User: The target is an NlpC/P60 domain-containing protein from Herbaspirillum.

Target sequence: MSRLRELNRYVGRRYDPASFDCADLAVLLQRDLFGKKIVMPTHRARRLAPAAAIERYRAELGRPIERHEIQDGDVVLICSDFIHIGTLFHVNGAWCVLHNSRSLGGVWLHRLSDLPALNLFIEGYYRWN

Starting minibinder: KRFRVQVLRDDGIVPERSESSGGILRITPFPTYSPDRTEYEYFVTAREVETGETYKTDFIVRVN

Folding the sequences together gives this model.
């Protein structure tokens, strides 16, 4: 089975601010694909205190890493109208992000090089603890 | 109705394209093929923008 077929199982799932946002996808992927249990703040906490939640989310993402250090399963922090995260995968010679995007309504797989055309801009990279 | 479409090919990600009329979605994949491959699997996901309804299909293109 190709890596792309495995990731495609997630593509197209609907974004839901109450039950399935960008952080929920990250938790799901770590469990399903990496056997790893990560903890993120609740949906309510993330929406009710956005400035404090942003700083707390950065602290919860693990350690910051540089672009040359990224590995499958690492986090990319993306800034747009809202701060959100995606999970990095090397797919067929290109680095891609699998992310549940509020602005795009669901889960999509994008090359990192295609993000600026979608008005999505990388702020940084992180590795889960 | 408007759709956001993603077309993925198993050797890479192809550009998104969508045309919808009368319930038909036409996709023109980028035609570059490797000389050492005879099959390419495509994964198509289409989401209706207003409703969020999602349609998925996959197919194989054989070349030579």
């Amino acid at each position: 089975m190709s890596r792309l077929r495995e990731l495609n199982r997630y593509v197209g799932r609907r974004y839901d601010p109450a039950s399935f946002d960008c952080a929920d996808l990250a938790v799901l992927l770590q469990r399903d694909l990496f056997g790893k249990k990560i903890v993120m703040p609740t949906h309510r906490a993330r929406r009710l205190a956005p400035a404090a939640a942003i700083e707390r989310y950065r602290a919860e993402l693990g350690r910051p890493i540089e672009r040359h250090e990224i590995q499958d399963g690492d986090v990319v922090l993306i800034c747009s109208d809202f701060i959100h995260i995606g999970t990095l995968f090397h797919v067929n010679g290109a680095w891609c992000v699998l992310h549940n995007s509020r602005s795009l309504g669901g889960v999509w797989l994008h090359r990192l090089s295609d993000l600026p055309a979608l008005n999505l801009f990388i702020e940084g990279y992180y590795r889960w603890n | 109705k408007r759709f956001r479409v993603q077309v993925l090919r198993d050797d890479g990600i192809v550009p998104e394209r969508s045309e919808s009329s009368g319930g038909i979605l036409r996709i023109t994949p980028f035609p570059t093929y490797s000389p050492d491959r005879t099959e390419y699997e495509y994964f198509v996901t289409a989401r209706e923008v207003e409703t969020g309804e999602t349609y998925k299909t996959d197919f194989i293109v054989r070349v030579n």

Expert: Every structure and outcome discussed here comes from a model's predictions, not from experiments.

User: Can Arg4→Ala/Phe43→Ser/Lys56→Leu in the binder be regarded as beneficial for engaging the target?

Expert: No, it is predicted to be highly detrimental, so the starting design remains the parent. There, Arg4 lies against the target's Leu104 and Trp108, Phe43 rests on its helical Leu4, Arg5 and Asn8, and Lys56 hydrogen-bonds to the backbone of its Asn8 and Val11. The variant has no reliable placement, and no single replacement can be blamed.

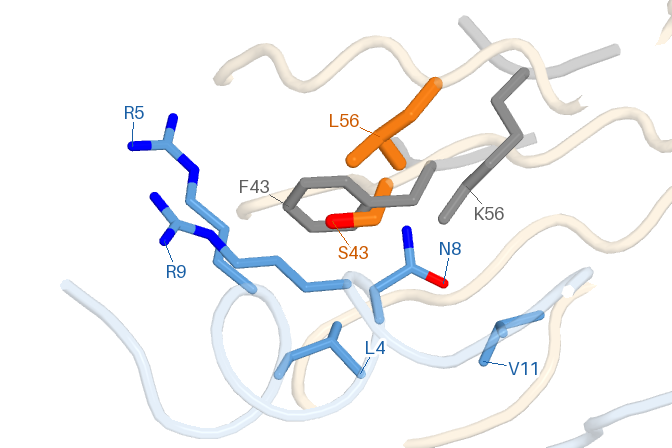
Phe43→Ser and Lys56→Leu near the target's Leu4, Arg5, Asn8 and Val11, with old side chains gray, new ones orange and target residues blue. Only one of the repeated predictions is pictured each time, with dashes for its possible hydrogen bonds; the description keeps to bonds found in a majority of the models.

User: Is Asp36→Glu expected to keep, gain or lose binding?

Expert: It is likely to keep it, and the parent stands. Neither acid makes lasting contact with the target from this loop, so the extra methylene presumably matters little.

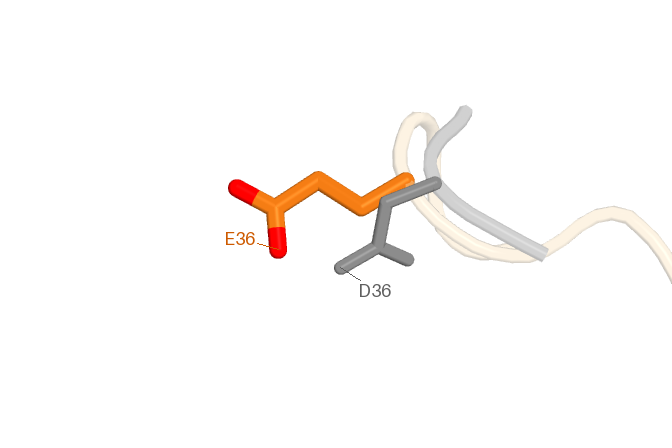
Asp36→Glu, with no target residue near enough to draw.

User: Explain whether Ile13→Thr gains or loses affinity compared with the parent.

Expert: It loses predicted affinity and is dropped. Ile13, in a binder loop, sits against Leu109 and Arg111 on a target strand, while the threonine variant cannot be positioned with confidence. A smaller, more polar side chain probably covers that surface less well.

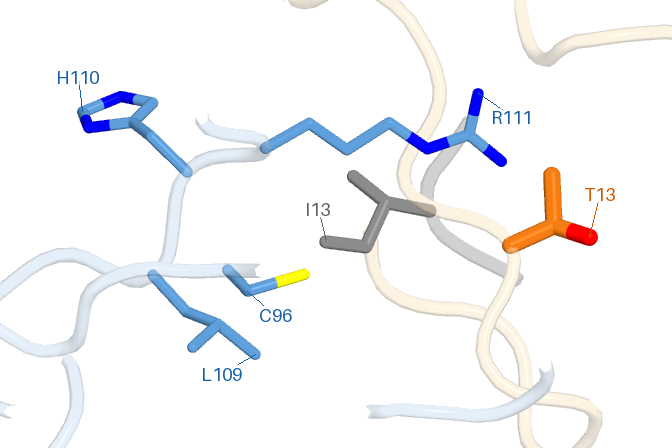
Ile13→Thr beside the target's Leu109, His110 and Arg111.

User: If we swap in Leu8→Val, does the binder hold on any differently?

Expert: Yes, its modelled hold is much weaker, so leucine stays. From the binder's first strand, Leu8 touches the target's Leu4 and Leu109. No dependable complex emerges with valine, which may be too short to span that hydrophobic patch.

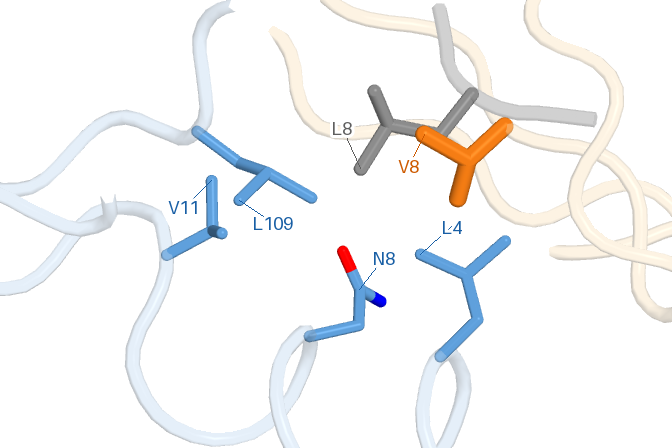
Leu8→Val among the target's Leu4, Asn8, Val11 and Leu109.

User: Can Gln6→Trp be considered beneficial?

Expert: No, it is computed to be detrimental and is not kept. Gln6, also on the first strand, lies along the target's Trp108 and Leu109 and hydrogen-bonds to the Leu109 backbone. The variant's position is uncertain, but a bulky ring seems unlikely to reproduce the bond made by a slender amide.

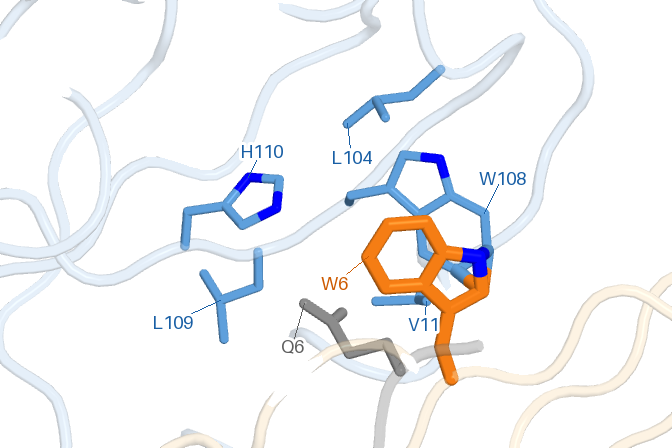
Gln6→Trp near the target's Val11, Trp108 and Leu109.

User: Should Lys56→Ser keep, gain or lose binding?

Expert: It is likely to lose binding, so lysine remains. From the fifth strand, Lys56 reaches the target's backbone at Asn8 and Val11. Serine can donate a hydrogen bond too, but probably not from so far away, and the variant finds no convincing pose.

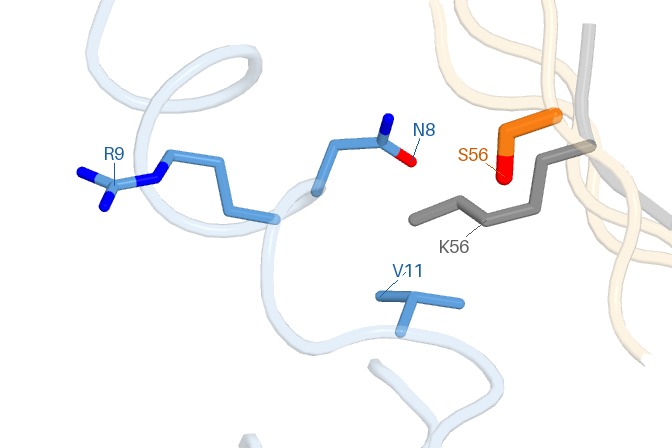
Lys56→Ser facing the target's Asn8, Arg9 and Val11.

User: Does Phe43→Trp gain or lose affinity?

Expert: It gains a great deal of predicted affinity and becomes the parent. On the fourth strand, tryptophan meets the same target residues as phenylalanine: Leu4, Arg5 and Asn8. Its broader ring plausibly covers that helix more fully. Elsewhere, the binder's Leu8 shifts from the target's Leu4 to Asn8, Ile13 adds contact with the target's His110, and Asp10 gives up a backbone hydrogen bond to the target's Asn92.

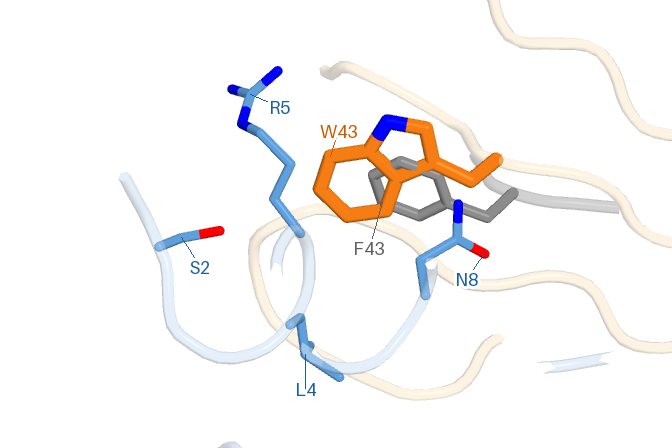
Phe43→Trp against the target's Leu4, Arg5 and Asn8.

User: With Glu41→Lys/Arg47→Leu/Thr57→Ser, does the hold change?

Expert: Yes, it is predicted to weaken, and the parent is unchanged. Lys41 turns a salt bridge with the target's Arg5 into a meeting of like charges. Leu47 keeps contact with the target's Trp108 but loses arginine's hydrogen bond to the Gly105 backbone, along with its close approach to the positively charged Arg14. Position 57 has no consistent contact either way. This round cannot separate their effects.

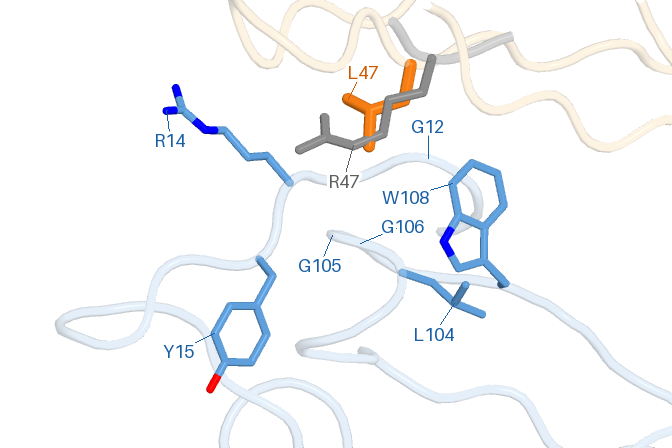
Arg47→Leu near the target's Arg14, Gly105 and Trp108.

User: Is Arg4→Ala/Arg9→Lys/Asp11→Glu beneficial for engagement?

Expert: No, it is modelled as severely detrimental and is discarded. In the parent, Arg4 lies on the target's Leu104 and Trp108, Arg9 just grazes its Leu4, and the backbone of Asp11 bonds to its Asn92. The variant has no trustworthy pose. Shortening Arg4 is a suspect, although either conservative replacement could also matter.

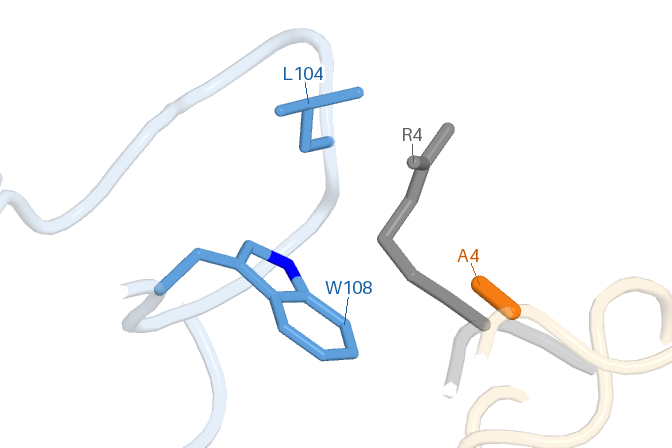
Arg4→Ala beside the target's Leu104 and Trp108.

User: Would Asp11→Pro be expected to keep, gain or lose binding?

Expert: It is likely to lose much of its binding, so aspartate stays, and the variant cannot be placed reliably. Proline restricts the backbone and lacks an amide hydrogen, so it may disturb the loop shape that lets position 11 bond to the target's Asn92.

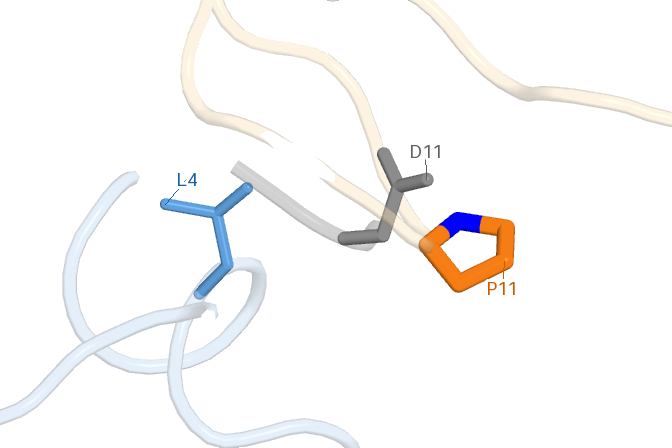
Asp11→Pro near the target's Leu4.

User: Explain how Arg4→Trp/Asp11→Gln/Gly52→Ala affects affinity.

Expert: Predicted affinity falls sharply, and the parent stands. The replacements alter the side chain on the target's Leu104 and Trp108, the loop bonded to its Asn92, and a glycine that brushes its Arg14. With no settled pose and three changes together, the cause remains open.

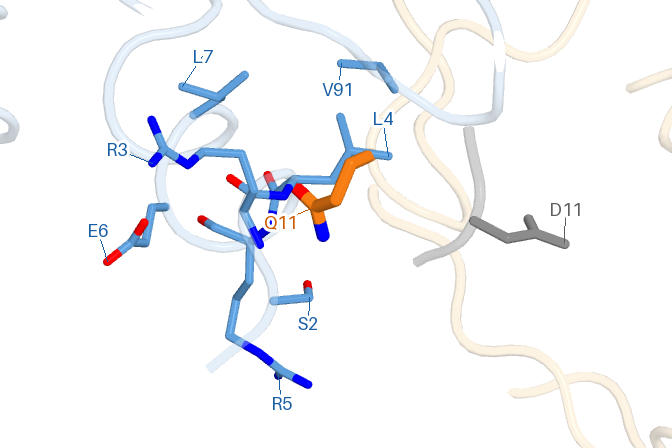
Asp11→Gln near the target's Leu4, Arg5 and Val91, with the variant laid onto the earlier design's pose.

User: If we swap in Glu16→Ala/Glu41→Lys/Val49→Ile, does the binder hold on differently?

Expert: Yes, it is predicted to hold better, and all three enter the parent. Positions 16 and 49 have no persistent target contact before or after, and Lys41 again trades the salt bridge with the target's Arg5 for like charges. The binder's Gln6 now touches the target's Val11, and Leu8 regains the target's Leu4. The replaced residues' own contacts do not explain the gain, but the salt bridge appears dispensable.

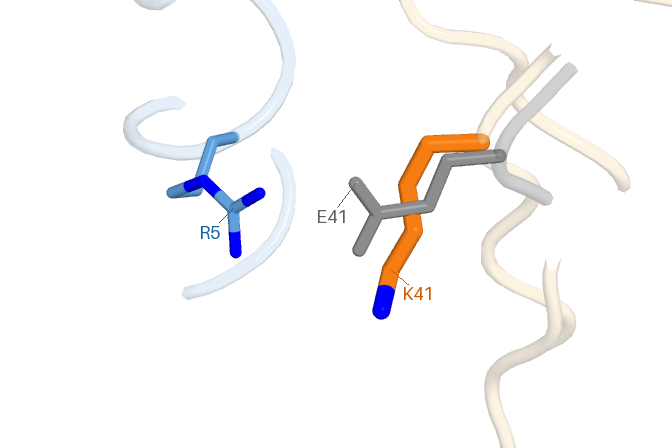
Glu41→Lys beside the target's Arg5.

User: Can Arg47→Leu alone be regarded as beneficial?

Expert: Yes, it is computed to be beneficial and is carried forward. Arg47, on the fourth strand, lies against the target's Arg14 and Trp108 and bonds to the backbone of its Gly12, Arg13 and Gly105. Leucine keeps only the Trp108 contact, while the binder's Arg4 gains a hydrogen bond to the target's Leu104 backbone. A neutral, hydrophobic side chain may suit a spot between an indole ring and a positive charge. The earlier loss with Leu47 involved Thr57→Ser and a different parent, so context seems to matter.

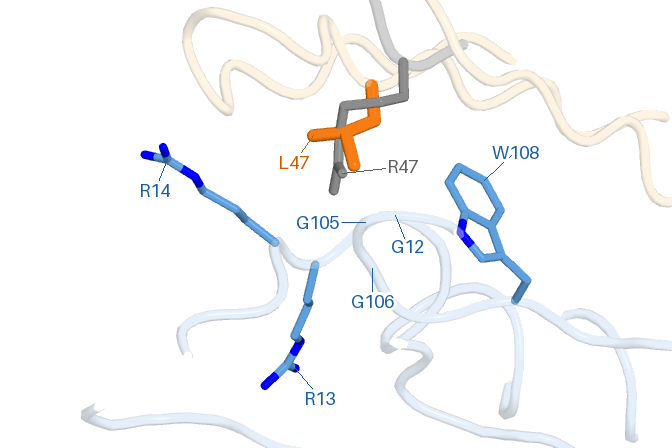
Arg47→Leu near the target's Gly12, Arg14, Gly105 and Trp108.

User: Is Ile13→Met expected to keep, gain or lose binding?

Expert: It is likely to lose binding, so isoleucine stays. Methionine still touches the target's Leu109, His110 and Arg111, but the binder's backbone hydrogen bond to Arg111 disappears, and Trp43 loses the target's Leu4. Taken with the threonine result, this suggests the loop needs both isoleucine's branched shape and its hydrophobic bulk.

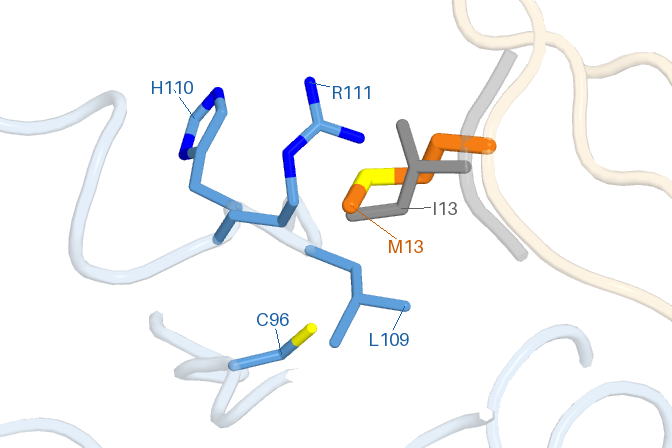
Ile13→Met against the target's Leu109, His110 and Arg111.

User: Does Lys56→His gain or lose affinity against the parent?

Expert: It loses heavily in predicted affinity and is set aside. The hydrogen bonds to the target's Asn8 and Val11 backbone vanish, leaving only a faint touch on Val11. Like serine, histidine probably lacks the reach and dependable positive charge that suit lysine to backbone carbonyls.

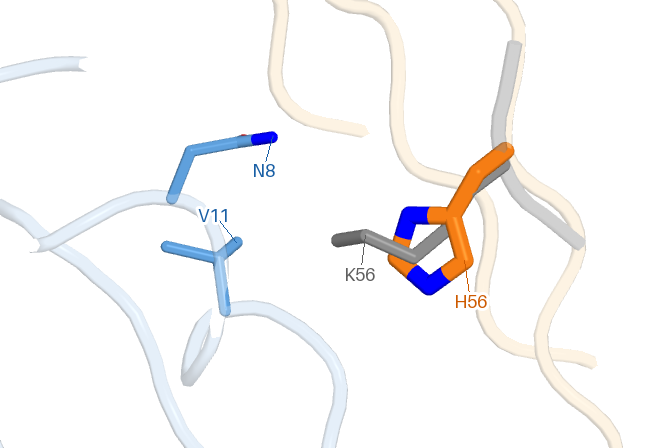
Lys56→His near the target's Asn8 and Val11.

User: Does swapping in Gln6→Leu change the hold?

Expert: Yes, the modelled hold is far weaker, and glutamine is retained. Leucine still touches the target's Val11 and Trp108, but loses both the packing and the backbone hydrogen bond at Leu109. Trp43 also slips off the target's Leu4. As with tryptophan, hydrophobic surface apparently cannot substitute for a well-placed amide.

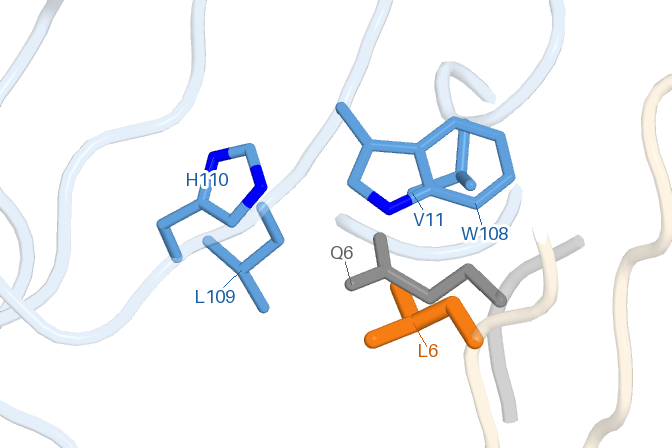
Gln6→Leu among the target's Val11, Trp108 and Leu109.

User: Can Gln6→Phe/Asp11→Ser/Leu47→Gly be called beneficial?

Expert: No, it is predicted to be strongly detrimental and is not adopted. No credible pose results. Phenylalanine cannot make glutamine's bond to the target's Leu109, glycine has no side chain to offer its Trp108, and serine alters the loop at its Asn92. Any of these could contribute.

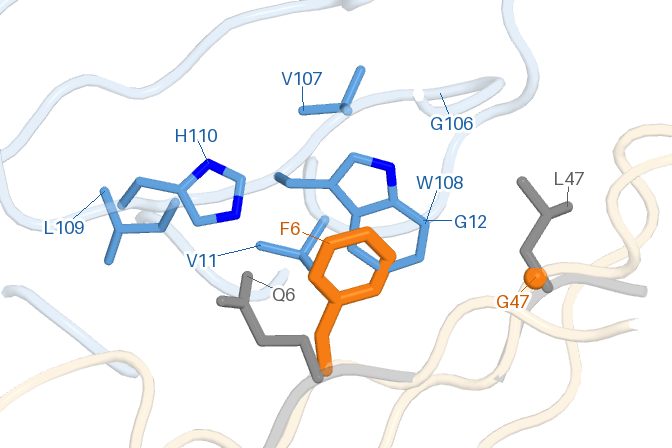
Gln6→Phe and Leu47→Gly near the target's Val11, Trp108 and Leu109, with the variant laid onto the earlier design's pose.

User: Should Val5→Ala keep, gain or lose binding?

Expert: It is likely to keep it, with no clear advantage, so the parent stays. Either side chain on this first strand only skims the target's Trp108. The binder's Leu47 picks up the target's Arg14 while Gln6 lets go of the target's Val11, with little net effect.

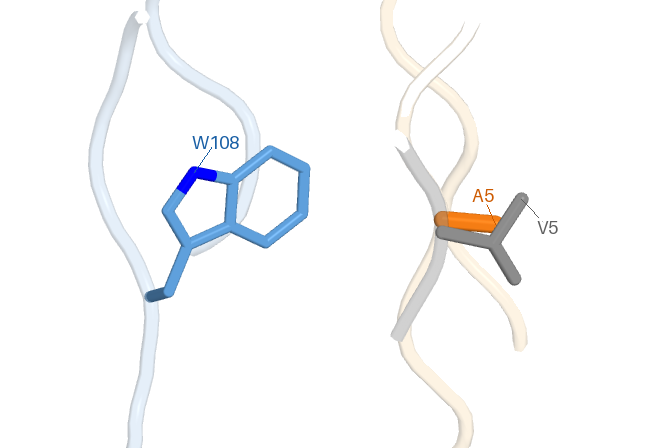
Val5→Ala beside the target's Trp108.

User: Which design comes out best, and what does this target want from a binder?

Expert: The best carries Glu16→Ala/Glu41→Lys/Phe43→Trp/Arg47→Leu/Val49→Ile. Its interface is confidently modelled, and it is predicted to bind far better than the start.

Final sequence: KRFRVQVLRDDGIVPARSESSGGILRITPFPTYSPDRTEYKYWVTALEIETGETYKTDFIVRVN

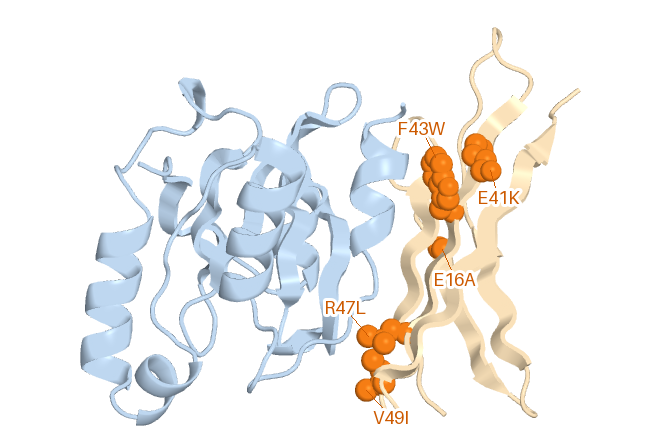
The whole final complex, with the target pale blue, the binder pale orange and side chains that differ from the start as orange spheres.

The predictions favor a broad aromatic ring at binder position 43, covering the target's Leu4, Arg5 and Asn8, and leucine over arginine at 47, against the target's Trp108. They also favor leucine over valine at 8, and isoleucine at 13 along the target's Leu109 to Arg111.

Two polar side chains appear to anchor the binder to the target's backbone: Gln6 at Leu109, and Lys56 at Asn8 and Val11. Arg4, on the target's Leu104 and Trp108, also looks worth keeping, although it is only ever replaced alongside other residues.

The predictions argue against hydrophobic replacements at 6, shorter side chains at 56 and proline at 11. A salt bridge from position 41 seems optional, and modest changes at 5 and 36 make little difference.